# Fitting a nanobody to an SCP domain

How does a protein grip a surface that is partly oily and partly charged? The target here, an SCP domain-containing protein from placental mammals, offers a site where aromatic and aliphatic side chains mix with acids, bases and exposed backbone. A binder must cover the nonpolar parts while finding partners for the polar groups it takes out of water. Ours is a 124-residue nanobody with three variable loops, CDR1, CDR2 and CDR3.

Target sequence: MTMKYFLYLAAATGFLPVWIIQAKPTPVPYVPYNTLLTELATVQEEIVTVHNTLRRGVVPSASNMLKMDWSEEAAQNARMLSKQCELRESNSIKRRITNTFCGENMHLTTYPISWSSVIKIWYNESKYFKYGEQISTDDGLTIEHYTQIVWATSYLIGCGISSCPKRLATQFLYICHYCHD

Starting nanobody: EVQVVESGGGLVQPGGSLRLSCAASGFRTWSELGVVAWYRQAPGNQHERVAIIASDGDTNYRDSVKGRFTISRDNAKNTGYLQMNSLKSEDTAVYYCATVGPPSSSTGRPRRYWGQGTQVTVSS

Predicted complex (target, then binder):
């Protein structure tokens, strides 16, 4: 299928795949959606480990960076919000857990990729200017993804994912909630 | 309340230099800022990100300014800087500093703060 034909079909239906906007066919491998469910202990461990690895890499070495642990309460909120299939900041009350409120990072794809890949996308988005990035700047949201991951007093994390059927293609909504003291 | 104030703009000839400053106040510690970024907006255009520096010191620049502009931050003085060299007429714009501070206690999300901007005019 030629690039011209593909763009015509997407434009005619008013739905553009994300990879066309980003101008690169990333080599990020697809994974089966059922391997991404955050009810799985291996997925929870992956999410926590990637966050803590990135957080340990942030200097200076002053040790006020809390180690994050999984929060099932935060994850339940993130799962429920992901099922609404809306790439719009959620109401902070719906992110609340016992005794605290939680921040939020969201990512929408047209194909399922690993949690490690999504978390690294959030970590790197605010650090780089890439072809097309000026179109994707909801400036506050983009810069805030990195800050949310590296915020020193965040100590609980819970994430959810949903499969979102759309007219032309299924989308996948990844949500992580970050809770701080 | 957190405030961000830009300074250092002005009128300069092509090839000249300016140093913009971004002073932030109202934080308990400046080291809690995730990023400091400079944006610019020329009349009739959308704003665009020019440079960014993360809390770990990593920097990134828009291609059109790379090699000419240098972003830095001084956490002890609660100040970010944009050194602009070899200025061109297309650099004429209002320059805005943006920073991302602590998560709000009411929303749990990091909050962005903007200054009011400083005018940079490059004209012969």
């Amino acid at each position: 299928m030629t690039m011209k034909y593909f763009l015509y079909l997407a434009a005619a239906t008013g739905f553009l795949p994300v990879w066309i906007i980003q101008a690169k066919p990333t080599p990020v491998p697809y994974v089966p959606y059922n391997t991404l469910l955050t009810e799985l202990a291996t997925v929870q461990e992956e999410i926590v480990t990637v966050h803590n690895t990135l957080r340990r890499g942030v200097v200076p070495s002053a040790s006020n960076m809390l180690k994050m642990d999984w929060s099932e309460e935060a994850a339940q909120n993130a799962r429920m919000l992901s099922k609404q299939c809306e790439l719009r900041e959620s109401n902070s009350i719906k992110r609340r857990i016992t005794n605290t409120f939680c921040g939020e990072n969201m990512h929408l794809t047209t194909y399922p990729i690993s949690w490690s890949s999504v978390i690294k996308i959030w970590y790197n988005e605010s650090k780089y200017f890439k072809y097309g990035e000026q179109i994707s700047t909801d400036d506050g949201l983009t810069i805030e993804h990195y800050t949310q991951i590296v915020w020193a007093t965040s100590y609980l994390i819970g994430c959810g994912i949903s499969s979102c059927p759309k007219r032309l293609a299924t989308q996948f909504l990844y949500i992580c909630h970050y809770c701080h003291d | 309340e957190v405030q961000v104030v830009e300074s250092g703009g002005g009128l300069v000839q092509p090839g000249g230099s300016l140093r913009l400053s971004c002073a932030a106040s109202g934080f308990r510690t400046w080291s809690e800022l995730g990023v400091v970024a400079w944006y610019r907006q020329a009349p009739g255009n959308q704003h665009e990100r020019v440079a960014i520096i993360a809390s770990d010191g990593d920097t990134n620049y828009r291609d059109s300014v790379k090699g000419r502009f240098t972003i830095s931050r001084d956490n002890a003085k609660n100040t970010g800087y944009l050194q602009m060299n070899s200025l061109k007429s297309e650099d004429t714009a209002v320059y805005y500093c943006a920073t991302v501070g602590p998560p709000s206690s009411s929303t749990g999300r990091p909050r962005r703060y903007w200054g009011q901007g400083t005018q940079v005019t490059v004209s012969s």

All structures and binding outcomes here are computed, not measured. Residues are numbered sequentially along each chain, not by an antibody scheme. Each candidate is made from the best design so far, called the reference, and compared with it.

## 1. Leucine 33 to glycine

The starting nanobody has no reliable modelled pose, so its Leu33, in CDR1, has no contacts to inspect. True or false: would changing leucine 33 to glycine give a binder that outperforms it?

Prediction: True, it would outperform the start. A defined complex appears, with the Gly33 backbone hydrogen bonding to target Thr147. Losing the side chain may let the loop approach more closely or bend more freely. This candidate becomes the reference.

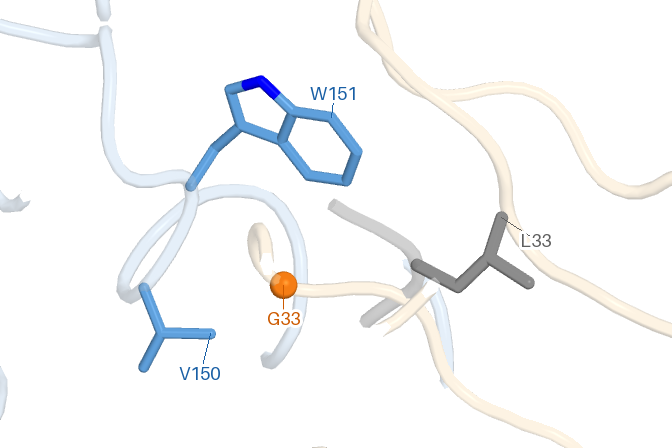
Leucine 33 to glycine near target Val150 and Trp151, with the old binder laid onto the new pose (old side chain gray, new residue orange, target residues blue). Only one of the repeated predictions is pictured each time, with dashes for its possible hydrogen bonds; a bond that most other predictions lack is treated as absent in the text.

## 2. Glutamate 32 to leucine and serine 106 to glycine

In CDR1, Glu32 hydrogen bonds to target Asn64, rests against Trp151 and pairs backbone to backbone with Ala152. In CDR3, Ser106 grazes target Ser92 and Phe101. Is the interaction likely to be reinforced by changing glutamate 32 to leucine and serine 106 to glycine?

Prediction: No, it is likely to be severely undermined. No dependable pose remains. Leucine cannot make side-chain hydrogen bonds and glycine may loosen CDR3, but neither mutation can be blamed separately. The reference stays.

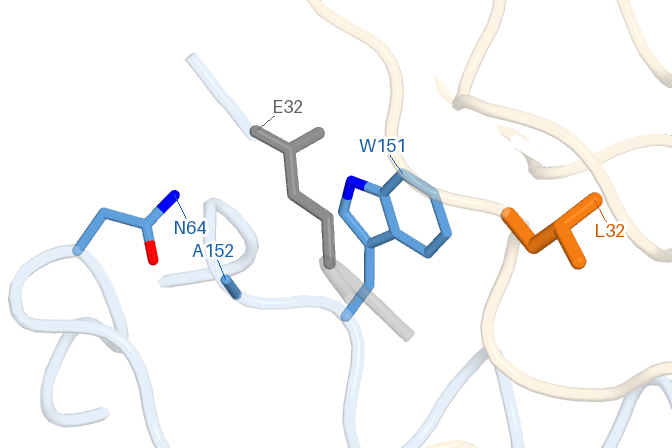
Glutamate 32 to leucine, laid onto the earlier design's pose, with target Asn64, Trp151 and Ala152.

## 3. Serine 55 to isoleucine and serine 106 to glycine

Ser55 in CDR2 hydrogen bonds to target Tyr146, while binder Ser106 lightly touches target Ser92 and Phe101. Does changing serine 55 to isoleucine and serine 106 to glycine make the binder less effective?

Prediction: Yes, less effective, and its placement becomes uncertain. Trading a small hydroxyl for a branched hydrocarbon may cost the bond to target Tyr146. However, the glycine mutation is shared with the previous candidate and could contribute to both losses. Neither change is kept.

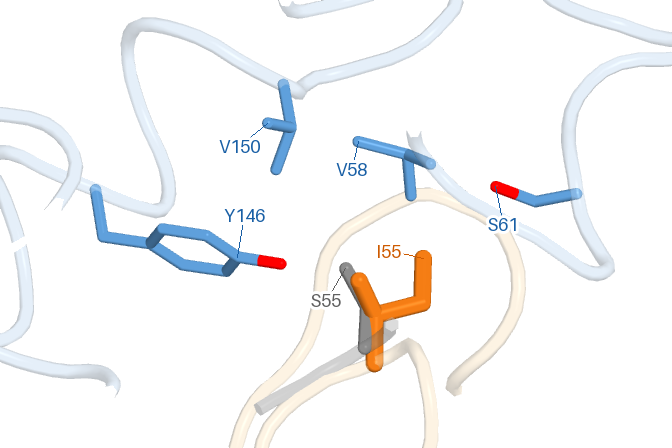
Serine 55 to isoleucine, with target Val58, Ser61, Tyr146 and Val150.

## 4. Proline 103 to aspartate

Pro103 in CDR3 lies against target Trp151 and His180. Is proline 103 to aspartate an upgrade over the reference?

Prediction: No, it is a large downgrade, with no clear binding pose. Proline both restrains a loop and presents a nonpolar ring to aromatic neighbors. Aspartate probably sacrifices both benefits while adding a charge that is costly to bury. The binder keeps Pro103.

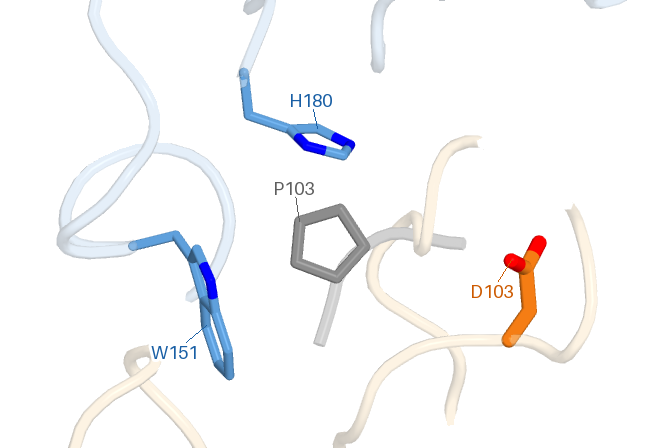
Proline 103 to aspartate, laid onto the earlier design's pose, with target Trp151 and His180.

## 5. Asparagine 60 to tyrosine

Asn60 in CDR2 sits against Tyr128 and Phe129 in a target loop. Which tag fits asparagine 60 to tyrosine: better, worse or tie?

Prediction: Better. Tyr60 contacts target Ser126, Lys127 and Phe129, suggesting that its broad ring covers this patch more fully than a small amide does.

Elsewhere, binder Arg49 gains a hydrogen bond to the backbone of target Glu125. Binder Arg112 leaves target Gly140 and forms a salt bridge with Glu144, while binder Asp58 loses its bridge to target Lys127. The benefit may therefore extend beyond the ring itself. Tyr60 joins the reference.

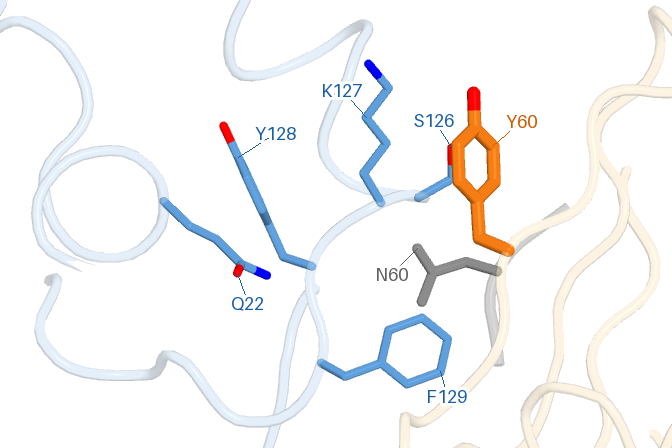
Asparagine 60 to tyrosine, with target Gln22, Ser126, Lys127, Tyr128 and Phe129.

## 6. Glycine 34 to phenylalanine

Gly34 in CDR1 only brushes target Thr147 and Trp151. Does glycine 34 to phenylalanine retain, exceed or fall short of the reference's binding?

Prediction: It falls far short, and the complex is no longer well defined. A faint contact need not mean that there is a cavity to fill. The ring probably crowds the interface or distorts the loop, and the binder keeps Gly34.

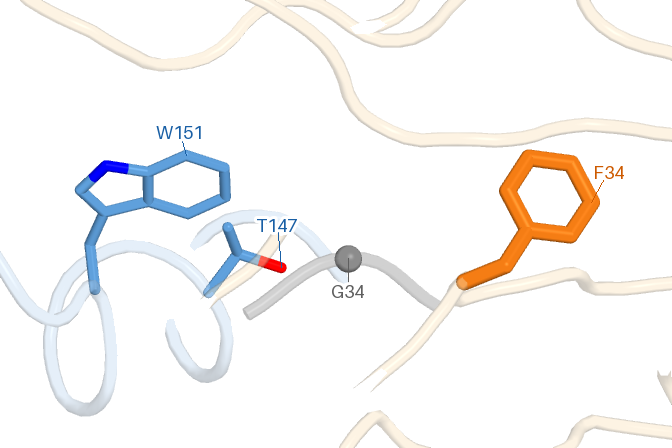
Glycine 34 to phenylalanine, laid onto the earlier design's pose, with target Thr147 and Trp151.

## 7. Tyrosine 61 to phenylalanine

Tyr61 in CDR2 makes glancing contact with target Phe129. True or false: would tyrosine 61 to phenylalanine outperform the reference?

Prediction: False, the two would roughly tie. Phe61 touches target Phe129 just as lightly, so the missing hydroxyl seems to matter little. The reference keeps Tyr61.

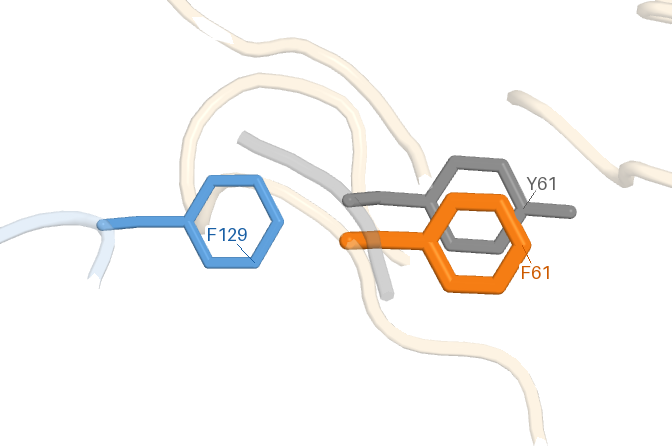
Tyrosine 61 to phenylalanine, with target Phe129.

## 8. Tyrosine 60 to valine

Binder Tyr60 spans target Ser126, Lys127 and Phe129. Is tyrosine 60 to valine likely to reinforce the interaction?

Prediction: No, it is likely to undermine it. Val60 still reaches target Lys127 and Phe129, but not Ser126. Binder Arg49 loses its bond to target Glu125, and binder Arg62 parts from target Phe129.

There are gains too: binder Asp56 hydrogen bonds to target Tyr123 and forms a salt bridge with Lys127, which binder Asp58 also touches. These apparently do not compensate, suggesting that position 60 benefits from reach and breadth more than from oiliness alone. Tyr60 stays.

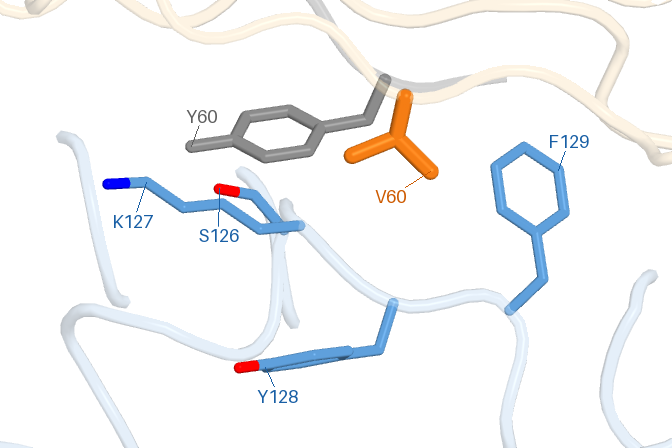
Tyrosine 60 to valine, with target Ser126, Lys127, Tyr128 and Phe129.

## 9. Glycine 101 to lysine

Gly101 in CDR3 skims target Thr147 and Trp151. Does glycine 101 to lysine render the binder less effective?

Prediction: Yes, far less effective, with no trustworthy pose to examine. There may be no room for a long side chain, or the loop may need backbone angles that glycine adopts most easily. The mutation is dropped.

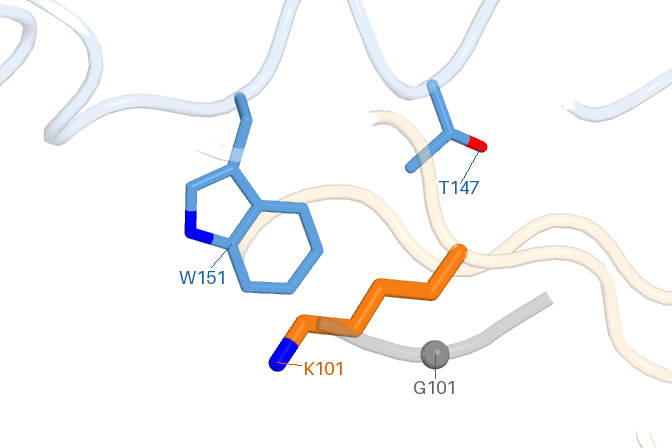
Glycine 101 to lysine, laid onto the earlier design's pose, with target Thr147 and Trp151.

## 10. Proline 110 to aspartate

Pro110 in CDR3 rests on Thr147 and Gln148 of a target helix. Is proline 110 to aspartate an upgrade for binding?

Prediction: No, it is a steep downgrade, and the nanobody cannot be placed reliably. The proline ring plausibly shapes CDR3 and fits against the helix in a way that a flexible, charged residue cannot. The reference is unchanged.

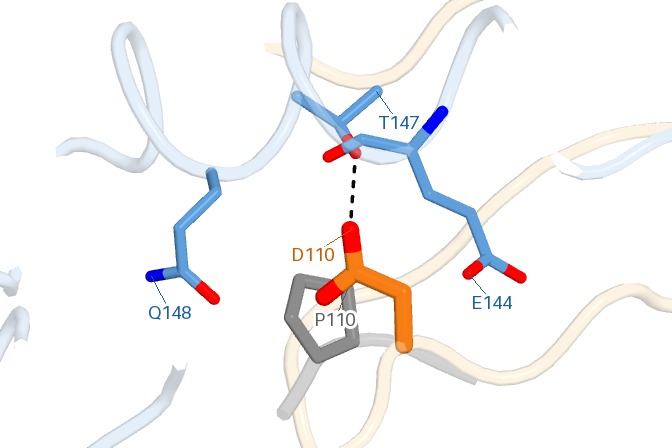
Proline 110 to aspartate, with target Glu144, Thr147 and Gln148.

## 11. Tyrosine 61 to alanine

Binder Tyr61 has only its marginal contact with target Phe129. Would you tag tyrosine 61 to alanine as better, worse or a tie?

Prediction: Roughly a tie. Ala61 makes no persistent target contact, so even the ring appears dispensable for binding. Neighbors in sequence, such as binder positions 60 and 61, can play very different roles. Tyr61 remains in the reference.

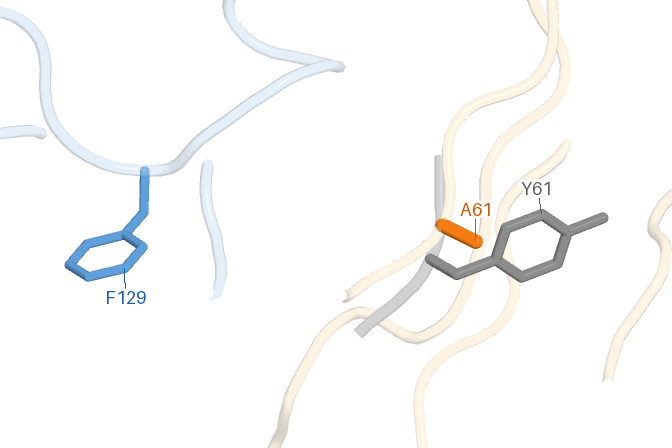
Tyrosine 61 to alanine, with target Phe129.

## 12. Glycine 101 to tryptophan

Binder Gly101 lies just within reach of target Thr147 and Trp151. Does glycine 101 to tryptophan, an uncharged aromatic, retain, exceed or fall short of the reference's binding?

Prediction: It falls far short, leaving no convincing pose. Since lysine and tryptophan both fare badly, bulk or backbone geometry is a likelier explanation than charge. The binder keeps Gly101.

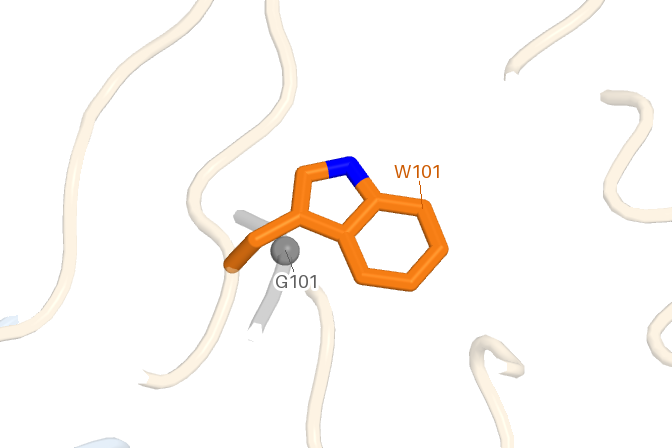
A close-up of glycine 101 to tryptophan, with no target residue near enough to be drawn.

## 13. Proline 102 to phenylalanine

Pro102 in CDR3 presses against target Trp151. True or false: would proline 102 to phenylalanine outperform the reference?

Prediction: False, it would underperform by a wide margin, and the pose becomes uncertain. Phenylalanine can pair well with tryptophan, but only if the geometry allows. Proline's compact shape and constrained backbone probably matter more here, and Pro102 stays.

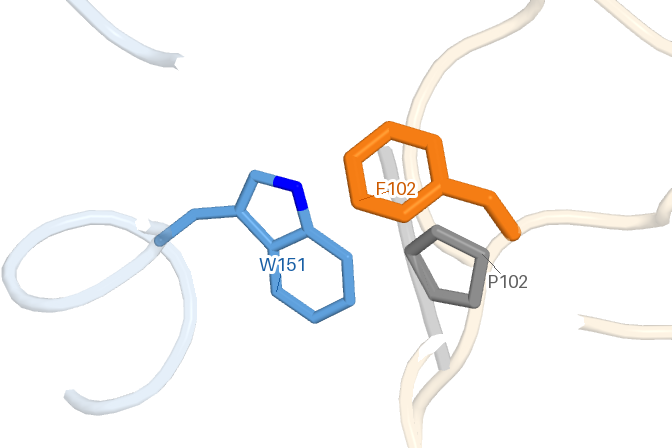
Proline 102 to phenylalanine, laid onto the earlier design's pose, with target Trp151.

## 14. Glutamate 32 to tyrosine and alanine 54 to leucine

In the current reference, Glu32 of CDR1 contacts target Trp151 and shares a backbone hydrogen bond with Ala152. Ala54 of CDR2 sits against target Tyr146. Is the interaction likely to be reinforced by changing glutamate 32 to tyrosine and alanine 54 to leucine?

Prediction: Yes, it is likely to be greatly reinforced. Tyr32 preserves the backbone bond and spreads across target Trp151, Ala152 and Thr153. Leu54 reaches target Lys127 as well as Tyr146.

The backbone of binder Ser31 gains a hydrogen bond to target Asn64, and framework residues Tyr39 and His47 meet target Ile135. Meanwhile, binder Val35, Arg49 and Ile52 lose their respective contacts with target Ile143, Glu125 and Ser126.

Both larger side chains plausibly bury more surface, though their contributions cannot be separated. Both are carried into the new reference.

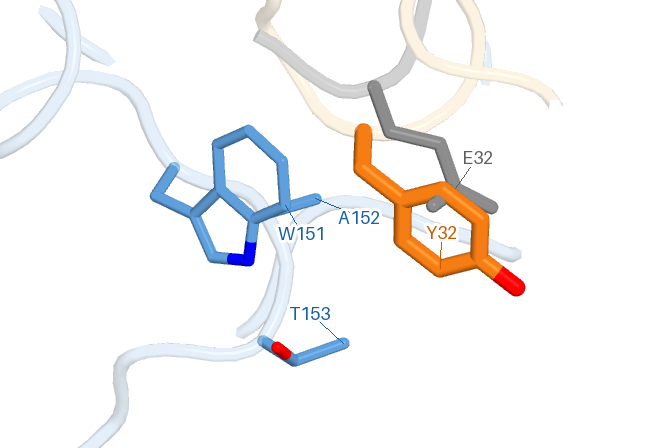
Glutamate 32 to tyrosine, with target Trp151, Ala152 and Thr153.

## 15. Glycine 108 to leucine

Gly108 in CDR3 uses its backbone to hydrogen bond with target His180 and the backbone of target Gly103, both in strands. Does glycine 108 to leucine make the binder less effective?

Prediction: Yes, much less effective. Leu108 leans on target Ser92 and Phe101, and the glycine's hydrogen bonds disappear. Binder Ser31 loses target Asn64, and binder Ser105 loses target Phe101. In exchange, binder Val35 and Val100 meet target Ile143, and binder Ser55 gains a hydrogen bond to target Tyr146.

The added side chain probably pulls the loop out of its backbone pairing, at a cost the new contacts cannot repay. The mutation is not kept.

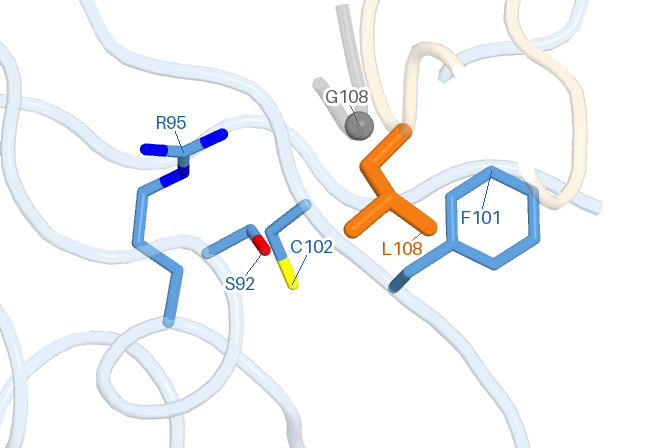
Glycine 108 to leucine, with target Ser92, Arg95, Phe101 and Cys102.

## What this target wants from a binder

The best design is candidate 14, which is predicted to bind far better than the start and has a confidently modelled interface. It combines glutamate 32 to tyrosine, leucine 33 to glycine, alanine 54 to leucine and asparagine 60 to tyrosine.

Final nanobody: EVQVVESGGGLVQPGGSLRLSCAASGFRTWSYGGVVAWYRQAPGNQHERVAIILSDGDTYYRDSVKGRFTISRDNAKNTGYLQMNSLKSEDTAVYYCATVGPPSSSTGRPRRYWGQGTQVTVSS

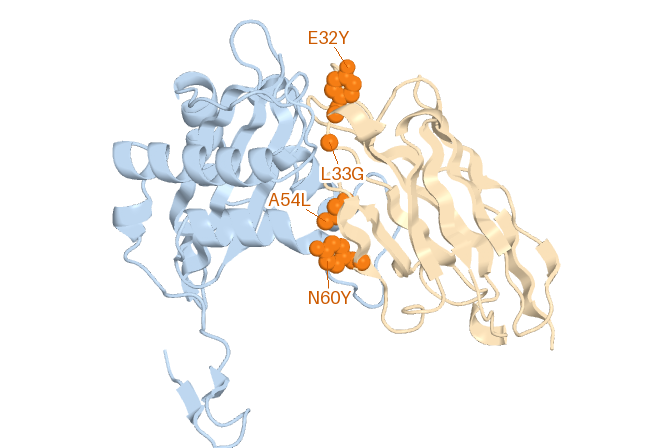
The whole final complex, with the target pale blue, the binder pale orange and side chains that differ from the start as orange spheres.

The predictions favor well-fitted nonpolar cover for the target's aromatic residues. Binder Phe27, Tyr32, Val100, Pro103 and Pro110 surround target Trp151, while binder Val35, Leu54 and Ser55 meet target Tyr146. Tyr32 and Leu54 are supported as a pair. Beside target Lys127 and Phe129, binder position 60 does better with a broad tyrosine ring than with asparagine or valine, whereas position 61 tolerates losing its ring.

Polar and framework contacts complete the modelled interface. Binder Arg49, Arg109 and Arg112 form salt bridges with target Glu133, Glu89 and Glu144, respectively, and framework aromatics gather around target Ile135, although no candidate tests these directly.

Finally, the predictions favor preserving the binder's loop shape, with glycine at 33, 34, 101 and 108 and proline at 102, 103 and 110. They argue against adding bulk at those glycines, replacing Pro102 with a large aromatic, putting an acid in place of Pro103 or Pro110, or trading the backbone hydrogen bonds of Gly108 for nonpolar contact.